Changing a minibinder against an ABC transmembrane type-1 domain-containing protein

The starting design is a 93-residue minibinder that lies against its target, an ABC transmembrane type-1 domain-containing protein from Actinomycetota, mainly through its first and third helices and a long loop. All structures and outcomes here are computed predictions, with no experiment behind them.

Target: MNRKLYRSPQKMLPILLTGFSLSYVSIDNIFNGPLRNFLKNYISLNEFGSNIREEVLYYLILLVGGFQLFTAVQSIFQPVLELSEYKIAMRTSEKLFTVVKDIQDLQEAALHEDYVKFTFSDGTYSVFVENIEADELESLLNELNV

Starting design: KKYIKFILKYPLLILKFDKKYFKKFKGHDDDDDDDDDDLFFFFLSAFDDDDDDDDGFNFGFGNFNFDLDIQLKFQEIVLKILEKLLKEEEEEQ

Backbone model:
């Protein structure tokens, strides 16, 4: 039986909004946009690029916002956990790639407050379960017959 | 320079809101500064993908997993950097 668990889109909406806000504010400041020009009326600001500390900070903020938008959009198209008849695919805290393992190698699945640890013969993998519906997660864990 | 505090106020508030919205970082910040090293090792390990089944979506980002947990760790690191730089700005001449 195939099962796919996604993060709830309703619970991911704040992440999308804050990611968009971070990205917009950063782009506006980097390109001396309307918000930065308006702020120049009330405080002494130079053109962007005259202060290396400011440059580094806003590029970092832009990077955070961009990856946050990516994370929110990715949650719509890719499941956090996908269970097939023989394999389980997991989005884990340990790797930047989806981990696919054989279910028969699964030795233990332990639910903690924020994550589920899946113990396989070759190691342990942690899946962050924030914004996943508890009923769906529990049903998947019961199906795995831990 | 002396107004960098004002231009960073909104990004700082957004990052603090996200931290508060997610309970994972509640109580986690008060005793640990090793998180910076962990993010670096996560990026290094992004090239370690020997065990993948690669039949699916596979043009370099098909399996890519910048998940919510990793994003929250990244936000925490940036939040700490912003707070440190604002603190230095306040005590500077």
């Amino acid at each position: 039986m195939n099962r796919k668990l996604y993060r709830s889109p309703q619970k991911m909406l704040p992440i999308l909004l804050t990611g968009f806000s971070l990205s917009y504010v950063s782009i506006d400041n980097i390109f001396n946009g309307p918000l930065r020009n308006f702020l120049k009326n009330y405080i002494s600001l130079n053109e962007f690029g005259s202060n290396i500390r400011e440059e580094v900070l806003y590029y970092l903020i832009l990077l955070v916002g961009g990856f946050q938008l990516f994370t929110a959009v990715q949650s719509i198209f890719q499941p956090v956990l996908e269970l097939s008849e023989y394999k389980i695919a997991m989005r884990t805290s340990e790797k930047l790639f989806t981990v696919v393992k054989d279910i028969q190698d699964l030795q233990e699945a332990a639910l903690h407050e924020d994550y589920v640890k899946f113990t396989f013969s070759d190691g342990t993998y942690s899946v962050f379960v924030e914004n996943i519906e508890a009923d769906e997660l529990e049903s998947l864990l019961n199906e795995l017959n831990v | 320079k002396k107004y960098i505090k004002f231009i960073l106020k909104y990004p700082l508030l957004i990052l603090k809101f996200d931290k508060k919205y997610f309970k994972k970082f509640k109580g986690h910040d008060d005793d640990d500064d090793d998180d910076d090293d962990d993010l670096f090792f996560f990026f290094l390990s992004a090239f370690d993908d020997d065990d993948d089944d690669d039949d699916g979506f596979n043009f370099g980002f098909g399996n890519f997993n910048f998940d919510l947990d990793i994003q929250l760790k990244f936000q925490e690191i940036v939040l700490k950097i912003l707070e440190k730089l604002l603190k230095e700005e306040e005590e500077e001449q």

Helix 1 runs past target Thr18, Leu22, Val25 and Tyr58, while helix 3 covers target Leu57, Val64 and Phe67 and ends beside target Arg53. The loop leading into helix 3 forms backbone hydrogen bonds with target Leu96 and Thr98 and salt bridges with target Arg7 and Arg91. Each mutant is made from, and compared with, the best design so far.

Does predicted binding get worse or better with p.Asn65Tyr/p.Val78Tyr? Worse, most likely. In the loop, binder Asn65 hydrogen-bonds to target Arg91 and the nearby backbone, while Val78 in helix 3 rests on target Val64. Tyrosine may be too bulky at either site, but the mutant cannot be placed reliably on the target, so its contacts are unknown. Neither change is kept.

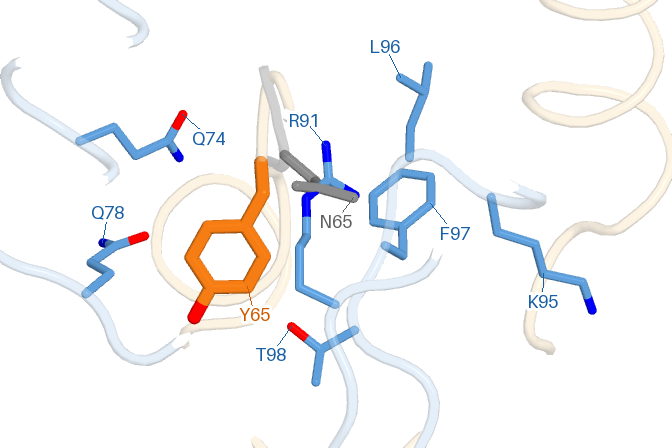
The p.Asn65Tyr change near target Arg91, Lys95 and Leu96, with the old side chain gray, the new one orange and target residues blue. The close-ups each come from a single predicted structure, whose polar contacts are dashed; the text follows the consensus of the predictions, so the two can differ.

After p.Tyr3Phe/p.Phe17Ala/p.Asp18Lys/p.Asn63Gln, does predicted binding go down? Yes, it goes down. In helix 1, Tyr3 lies against target Ile43, Phe17 touches target Thr18, and Asp18 hydrogen-bonds to target Thr18 and Gln68. The loop's Asn63 pairs with the backbone of target Thr98. Losing the ring at 17 or the short hydrogen-bond acceptor at 18 could be costly, though the mutant's position is too uncertain to tell. It is dropped.

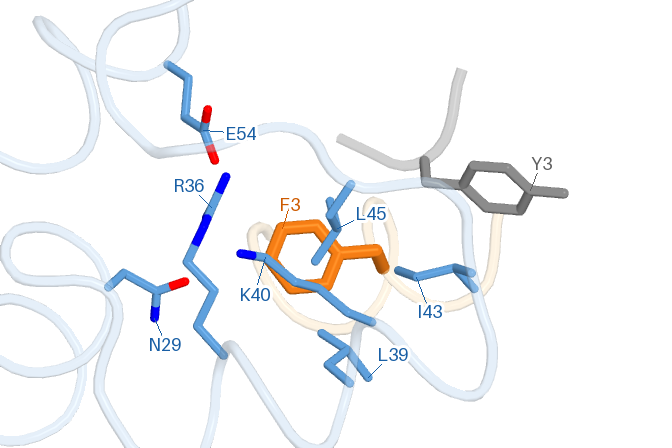
The p.Tyr3Phe change, laid onto the earlier pose, near target Leu39, Lys40 and Ile43.

Does p.Asp67Pro/p.Ile81Tyr make this a better binder? No, a far worse one by prediction. Binder Asp67, just before helix 3, bridges target Arg7 and Arg91, whereas Ile81 within that helix only grazes target Leu60. Proline removes the charge and constrains the backbone, which is a plausible cause, although no dependable complex emerges and the tyrosine may contribute. The starting design stays.

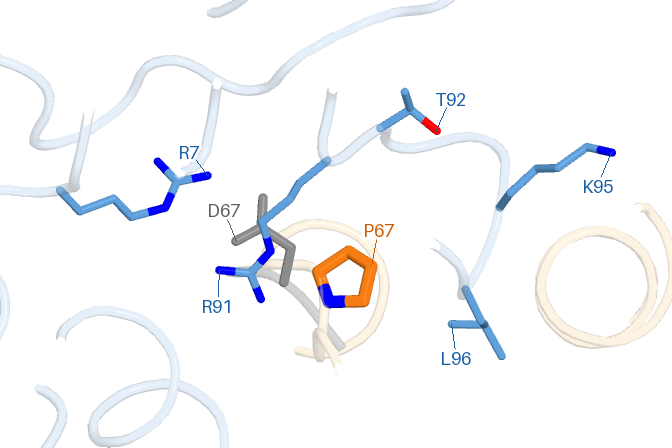
The p.Asp67Pro change, laid onto the earlier pose, near target Arg7 and Arg91.

Is p.Phe64Leu/p.Gln71Asp predicted to be the better binder here? No, it is predicted worse. The loop's Phe64 leans on target Phe70, and Gln71 in helix 3 lies against target Phe67 while hydrogen-bonding to target Gln68 and the backbone of target Val64. The new contacts are unresolved, but leucine offers less surface, and aspartate may bury a charge in largely nonpolar surroundings. Both are discarded.

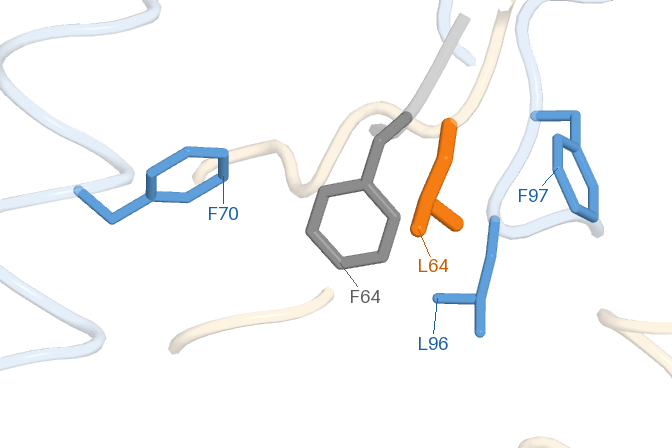
The p.Phe64Leu change beside target Phe70, Leu96 and Phe97.

Would you expect p.Tyr3Leu/p.Phe64Pro/p.Asn65Leu/p.Asp67Glu to destabilise the complex? Yes, it is predicted to be greatly destabilised. Besides binder Tyr3, next to target Ile43, this alters the loop that meets target Phe70, Arg91 and Arg7. Proline restricts the backbone, leucine has no side-chain hydrogen bonds, and glutamate holds its charge farther out. With no trustworthy placement the blame cannot be divided, and nothing carries forward.

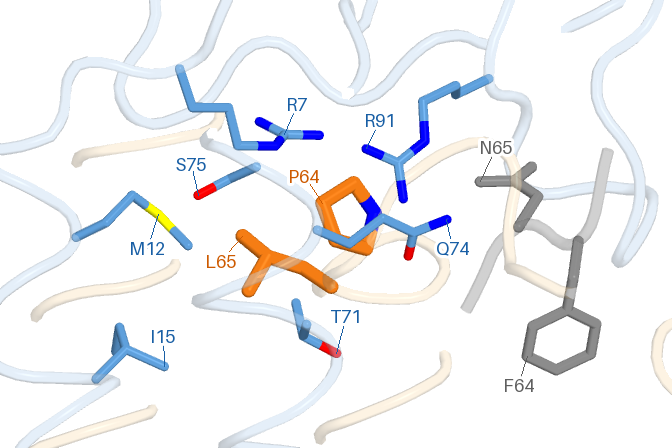
The p.Asn65Leu/p.Phe64Pro changes, laid onto the earlier pose, near target Thr71, Gln74 and Arg91.

Is p.Asp48Asn/p.Asp69Pro predicted to bind more strongly? No, it appears comparable. Binder loop position 48 has no lasting contact in either form. At binder position 69, proline gives up a hydrogen bond to target Ser93 but still lies against that serine and target Phe128. Its place in the first turn of helix 3 may explain why proline is tolerated. The starting design remains the best design so far.

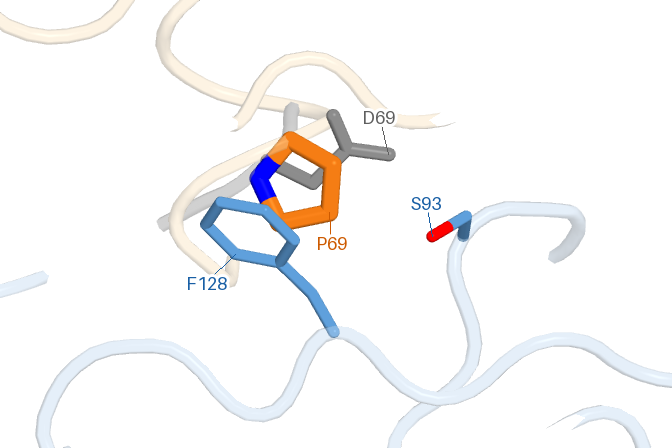
The p.Asp69Pro change beside target Ser93 and Phe128.

Is binding expected to get worse or better with p.Ile4Leu/p.Tyr10Asp/p.Pro11Gln? Worse, most likely. In helix 1, Ile4 hardly reaches the target, but Tyr10 covers target Ser21 and Val25, and Pro11 meets target Ile61. An acid and an amide probably suit this mostly greasy surface poorly, though there is no reliable model of their contacts. The changes are dropped.

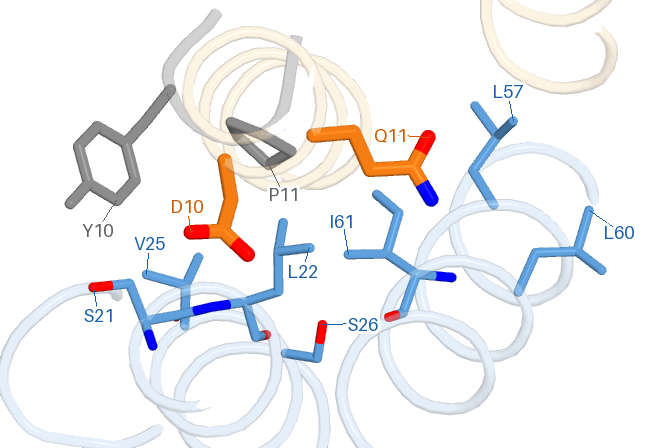
The p.Pro11Gln/p.Tyr10Asp changes, laid onto the earlier pose, near target Ser21, Val25 and Ile61.

Does predicted binding fall after p.Phe74Leu/p.Ile81Val? No, it stays level. In helix 3, Phe74 touches target Leu63 and Val64, while its replacement touches target Val64 and Phe67, apparently a fair exchange of nonpolar contacts. Binder position 81 skims target Leu60 either way. Elsewhere, binder Phe6 gains target Leu39 and binder Asn65 loses some hydrogen bonds. The mutant is not adopted.

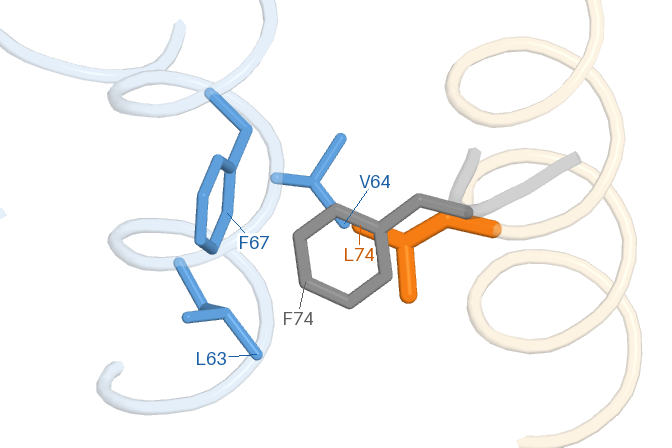
The p.Phe74Leu change beside target Leu63, Val64 and Phe67.

Does p.Ile14Lys/p.Leu68Phe make a better binder? No, it is predicted to make a far worse one. Ile14 in helix 1 sits on target Thr18 and Leu22, and Leu68 at the start of helix 3 nestles among target Arg7, Met12, Phe128 and Glu130. Lysine may bury a charge and phenylalanine may crowd its pocket, but the mutant settles into no credible arrangement that could test either idea. Neither is kept.

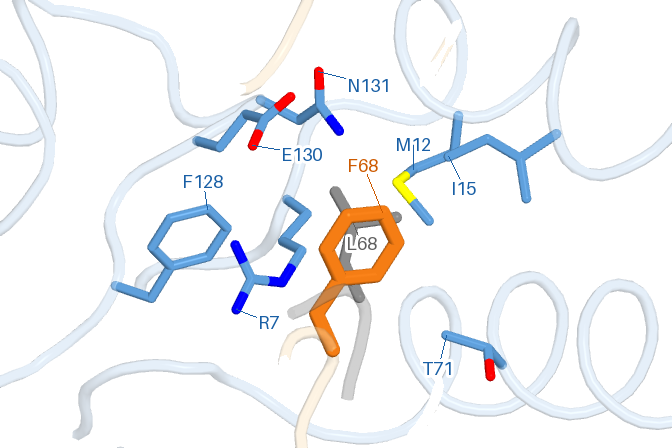
The p.Leu68Phe change among target Arg7, Met12, Phe128 and Glu130.

Is p.Lys2Gln/p.Lys26Arg/p.Gly27Tyr/p.Gln71Leu predicted to be the better binder? Yes, it is predicted better. Binder positions 2, 26 and 27 have little or no contact before or after. In helix 3, Leu71 surrenders glutamine's hydrogen bonds but fits against target Phe67, Gln68 and Thr71, and binder Phe74 gains contact with target Phe67. A nonpolar preference at 71 would also fit the earlier aspartate result, although neither mutant isolates it. All four changes carry forward.

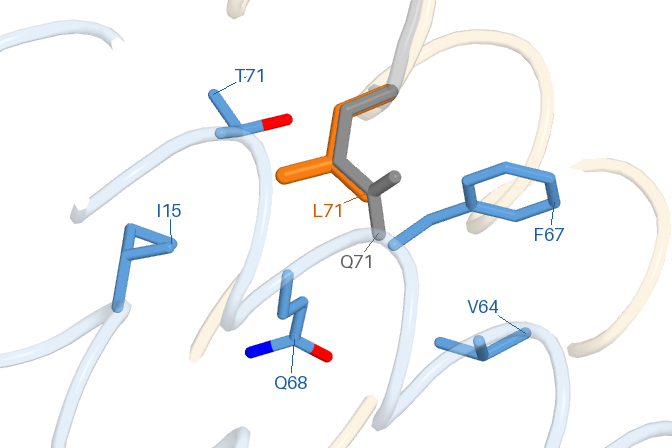
The p.Gln71Leu change beside target Phe67, Gln68 and Thr71.

Would you expect p.Phe22Thr/p.Phe57Trp/p.Phe61Arg/p.Leu68Met to destabilise the complex? Yes, the modelled complex is likely destabilised. Binder Phe22 had lain against target Ile15 and Glu130, binder Phe57 against target Glu82 and Ala89, and binder Phe61 against target Phe70. Their replacements make faint contact or none, whereas binder Met68 keeps leucine's partners. The lost loop phenylalanines seem the likelier cause, and the mutant is set aside.

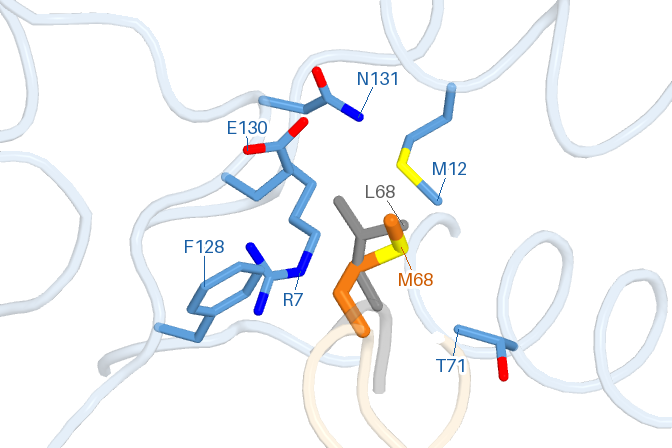
The p.Leu68Met change among target Arg7, Met12, Phe128 and Glu130.

Is p.Ile70Arg/p.Leu85Glu predicted to bind more strongly? Yes, it appears to. Near the start of helix 3, Arg70 keeps isoleucine's contact with target Leu96 and adds hydrogen bonds to the backbone of target Ser93 and Lys95. Farther along, binder Glu85 still touches target Leu57 and turns simple contact with target Arg53 into a salt bridge, which binder Glu88 joins. Each new side chain seems to keep useful packing while adding a polar partner, so either could account for the gain. Both are kept.

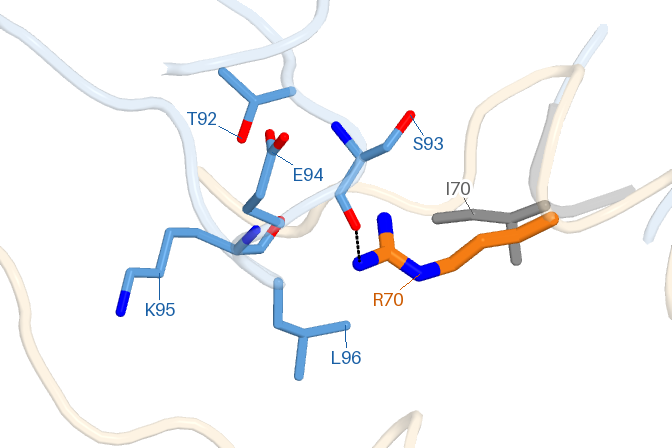
The p.Ile70Arg change beside target Ser93, Lys95 and Leu96.

Does modelled binding get worse or better with p.Pro11Phe/p.Asn63Gly? Better, most likely. Binder Pro11 touches target Tyr58 and Ile61, and phenylalanine also reaches target Leu22 and Val25. It may both fill this hydrophobic space and relieve a proline's strain within helix 1. Nearby, binder Tyr3 gains target Asn29 and Arg36 as binder Ile7 loses contacts. The loop's Gly63 no longer rests on target Phe97 but keeps the backbone pairing with target Thr98. Both changes carry forward, their shares unknown.

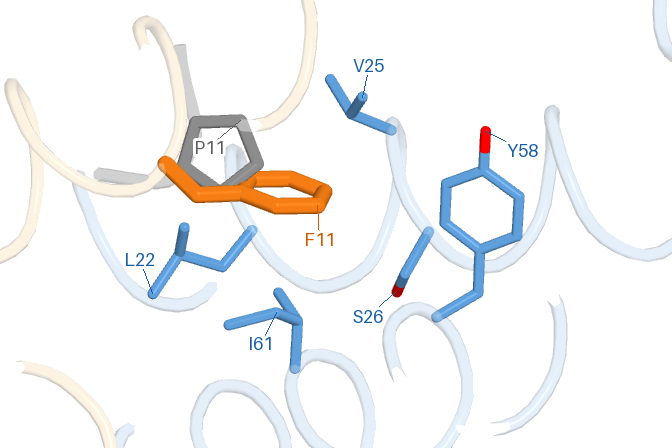
The p.Pro11Phe change among target Leu22, Val25, Tyr58 and Ile61.

After p.Ile7Trp/p.Phe74His/p.Glu89Thr, does predicted binding go down? Yes, it does. In helix 1, Trp7 reaches target Val25, Leu35 and Leu39, where isoleucine had little contact, but binder Tyr10 loses that valine. In helix 3, His74 keeps target Val64 and Phe67 and loses target Leu63, while position 89 contributes little either way. Tryptophan may displace a neighbour, or histidine may be too polar for its patch. The mutant is dropped.

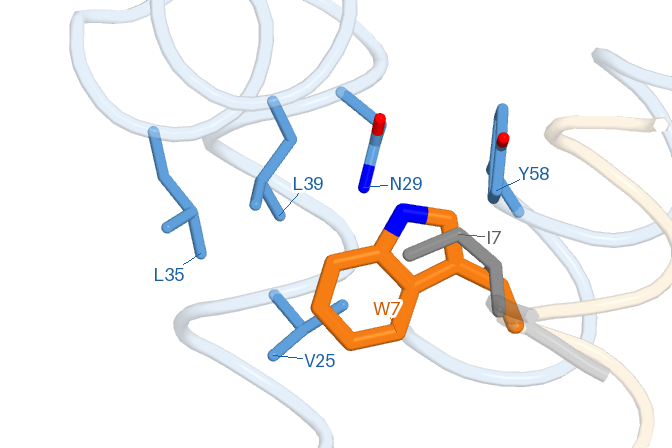
The p.Ile7Trp change beside target Val25, Leu35 and Leu39.

Does p.Lys1Arg/p.Asp67Asn make this a better binder? No, a far worse one in the prediction. The binder's first residue only brushes the target in either form. Binder Asn67 replaces the salt bridges to target Arg7 and Arg91 with hydrogen bonds to the backbone of target Thr92 and Lys95, and binder Leu68 loses target Arg7 and Met12. Since asparagine is nearly aspartate's size, the missing charge is the likeliest explanation. Neither change is kept.

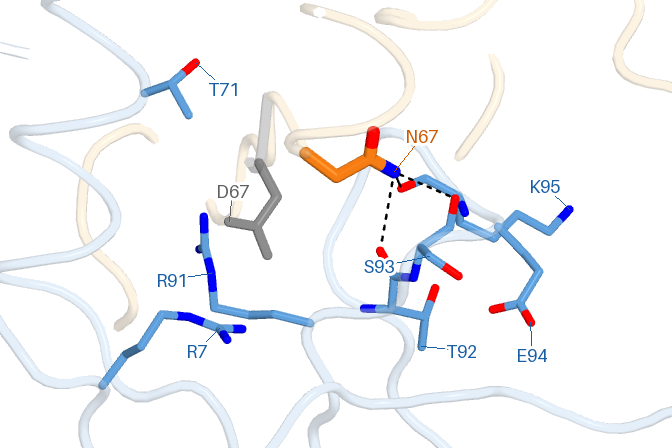
The p.Asp67Asn change near target Arg7, Arg91, Thr92 and Lys95.

Is p.Lys1Pro/p.Ala46Arg/p.Phe57Ile/p.Glu85Pro predicted to be the better binder here? No, it is predicted far worse. Binder position 1 stays marginal, and Arg46 in helix 2 gains target Ser93 and Glu94. However, the loop's Ile57 loses target Glu82 and Ala89, and binder Phe11 loses target Val25 and Tyr58. Binder Glu85 has only faint contact by now, so any harm from proline there may come from distorting helix 3. All are discarded.

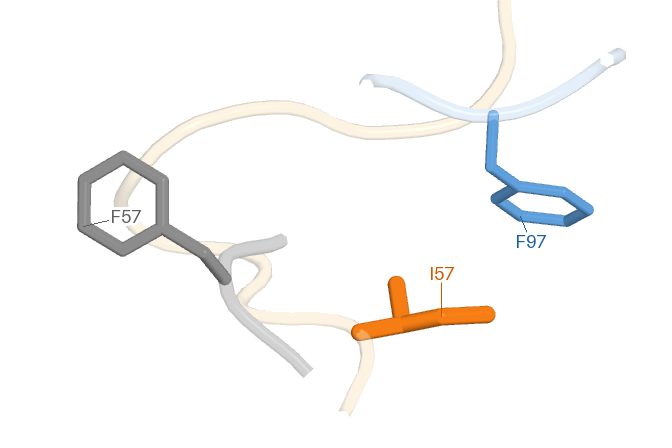
The p.Phe57Ile change near target Phe97, with the old binder laid onto the new pose.

Would you expect p.Lys1Ser/p.Asp49Phe/p.Phe74Leu to destabilise the complex? No, it is predicted to be stabilised. Binder Ser1 hydrogen-bonds to target Glu47, which lysine only grazed. The loop's Phe49 abandons aspartate's contacts with target Lys95, Leu96 and Phe97, and Leu74 in helix 3 keeps target Val64 and Phe67 but loses target Leu63. That leucine appeared earlier in a level mutant, and the contacts do not fully explain this gain. All three changes are kept.

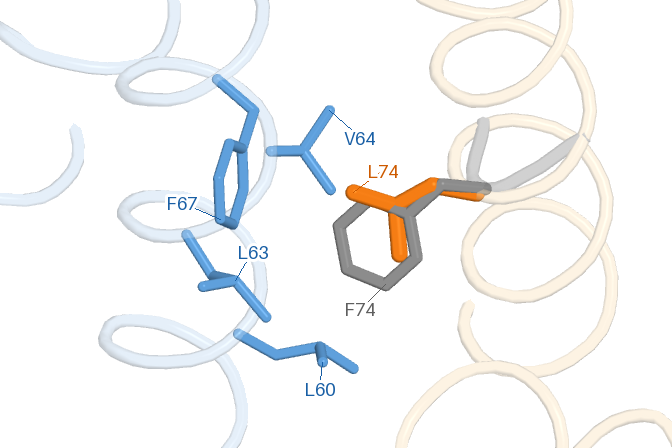
The p.Phe74Leu change beside target Leu60, Leu63, Val64 and Phe67.

Is p.Asp18Asn/p.Glu89Leu predicted to bind more strongly? No, it appears comparable. In helix 1, Asn18 preserves aspartate's hydrogen bonds to target Thr18 and Gln68, and position 89 in helix 3 stays clear of the target. Binder position 18 therefore seems to need hydrogen bonding more than negative charge. The changes are not adopted.

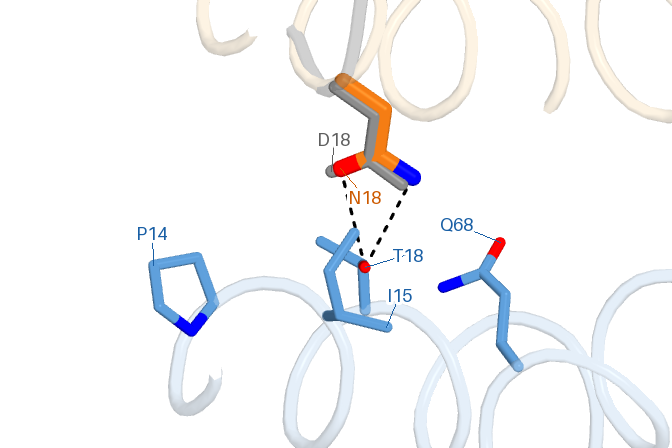
The p.Asp18Asn change beside target Thr18 and Gln68.

The best design overall carries p.Lys1Ser/p.Lys2Gln/p.Pro11Phe/p.Lys26Arg/p.Gly27Tyr/p.Asp49Phe/p.Asn63Gly/p.Ile70Arg/p.Gln71Leu/p.Phe74Leu/p.Leu85Glu and is predicted to bind far better than the starting design.

Final design: SQYIKFILKYFLLILKFDKKYFKKFRYHDDDDDDDDDDLFFFFLSAFDFDDDDDDGFNFGFGGFNFDLDRLLKLQEIVLKILEKELKEEEEEQ

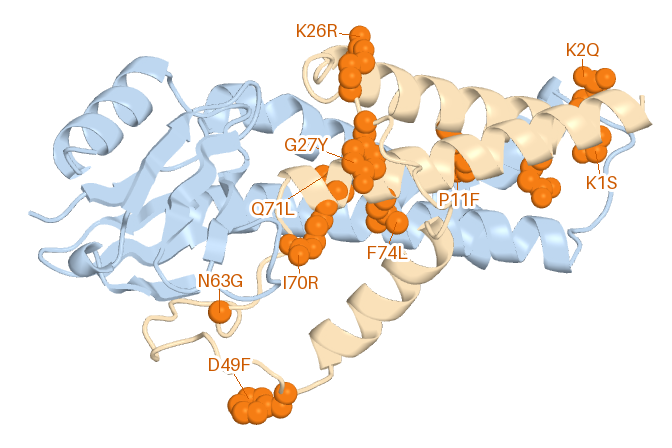
The whole final complex, with the target pale blue, the binder pale orange and side chains that differ from the start as orange spheres.

Because every mutant combines changes, the preferences of individual positions remain inferences. The predictions most clearly favor aspartate at binder position 67, between target Arg7 and Arg91, flanked by binder Phe64, Asn65 and Leu68. They favor nonpolar side chains on the target's helices: phenylalanine at binder position 11, isoleucine at 14, leucine at 71, and leucine or phenylalanine at 74. The binder's loop phenylalanines at 22, 57 and 61 also appear worth keeping.

At polar sites, the predictions favor arginine at binder position 70 to reach the target's backbone, glutamate at 85 facing target Arg53, and aspartate or asparagine at 18. They disfavor replacing binder Asp67, putting charges at binder positions 10, 14 or 71, and introducing proline at 64 or 85.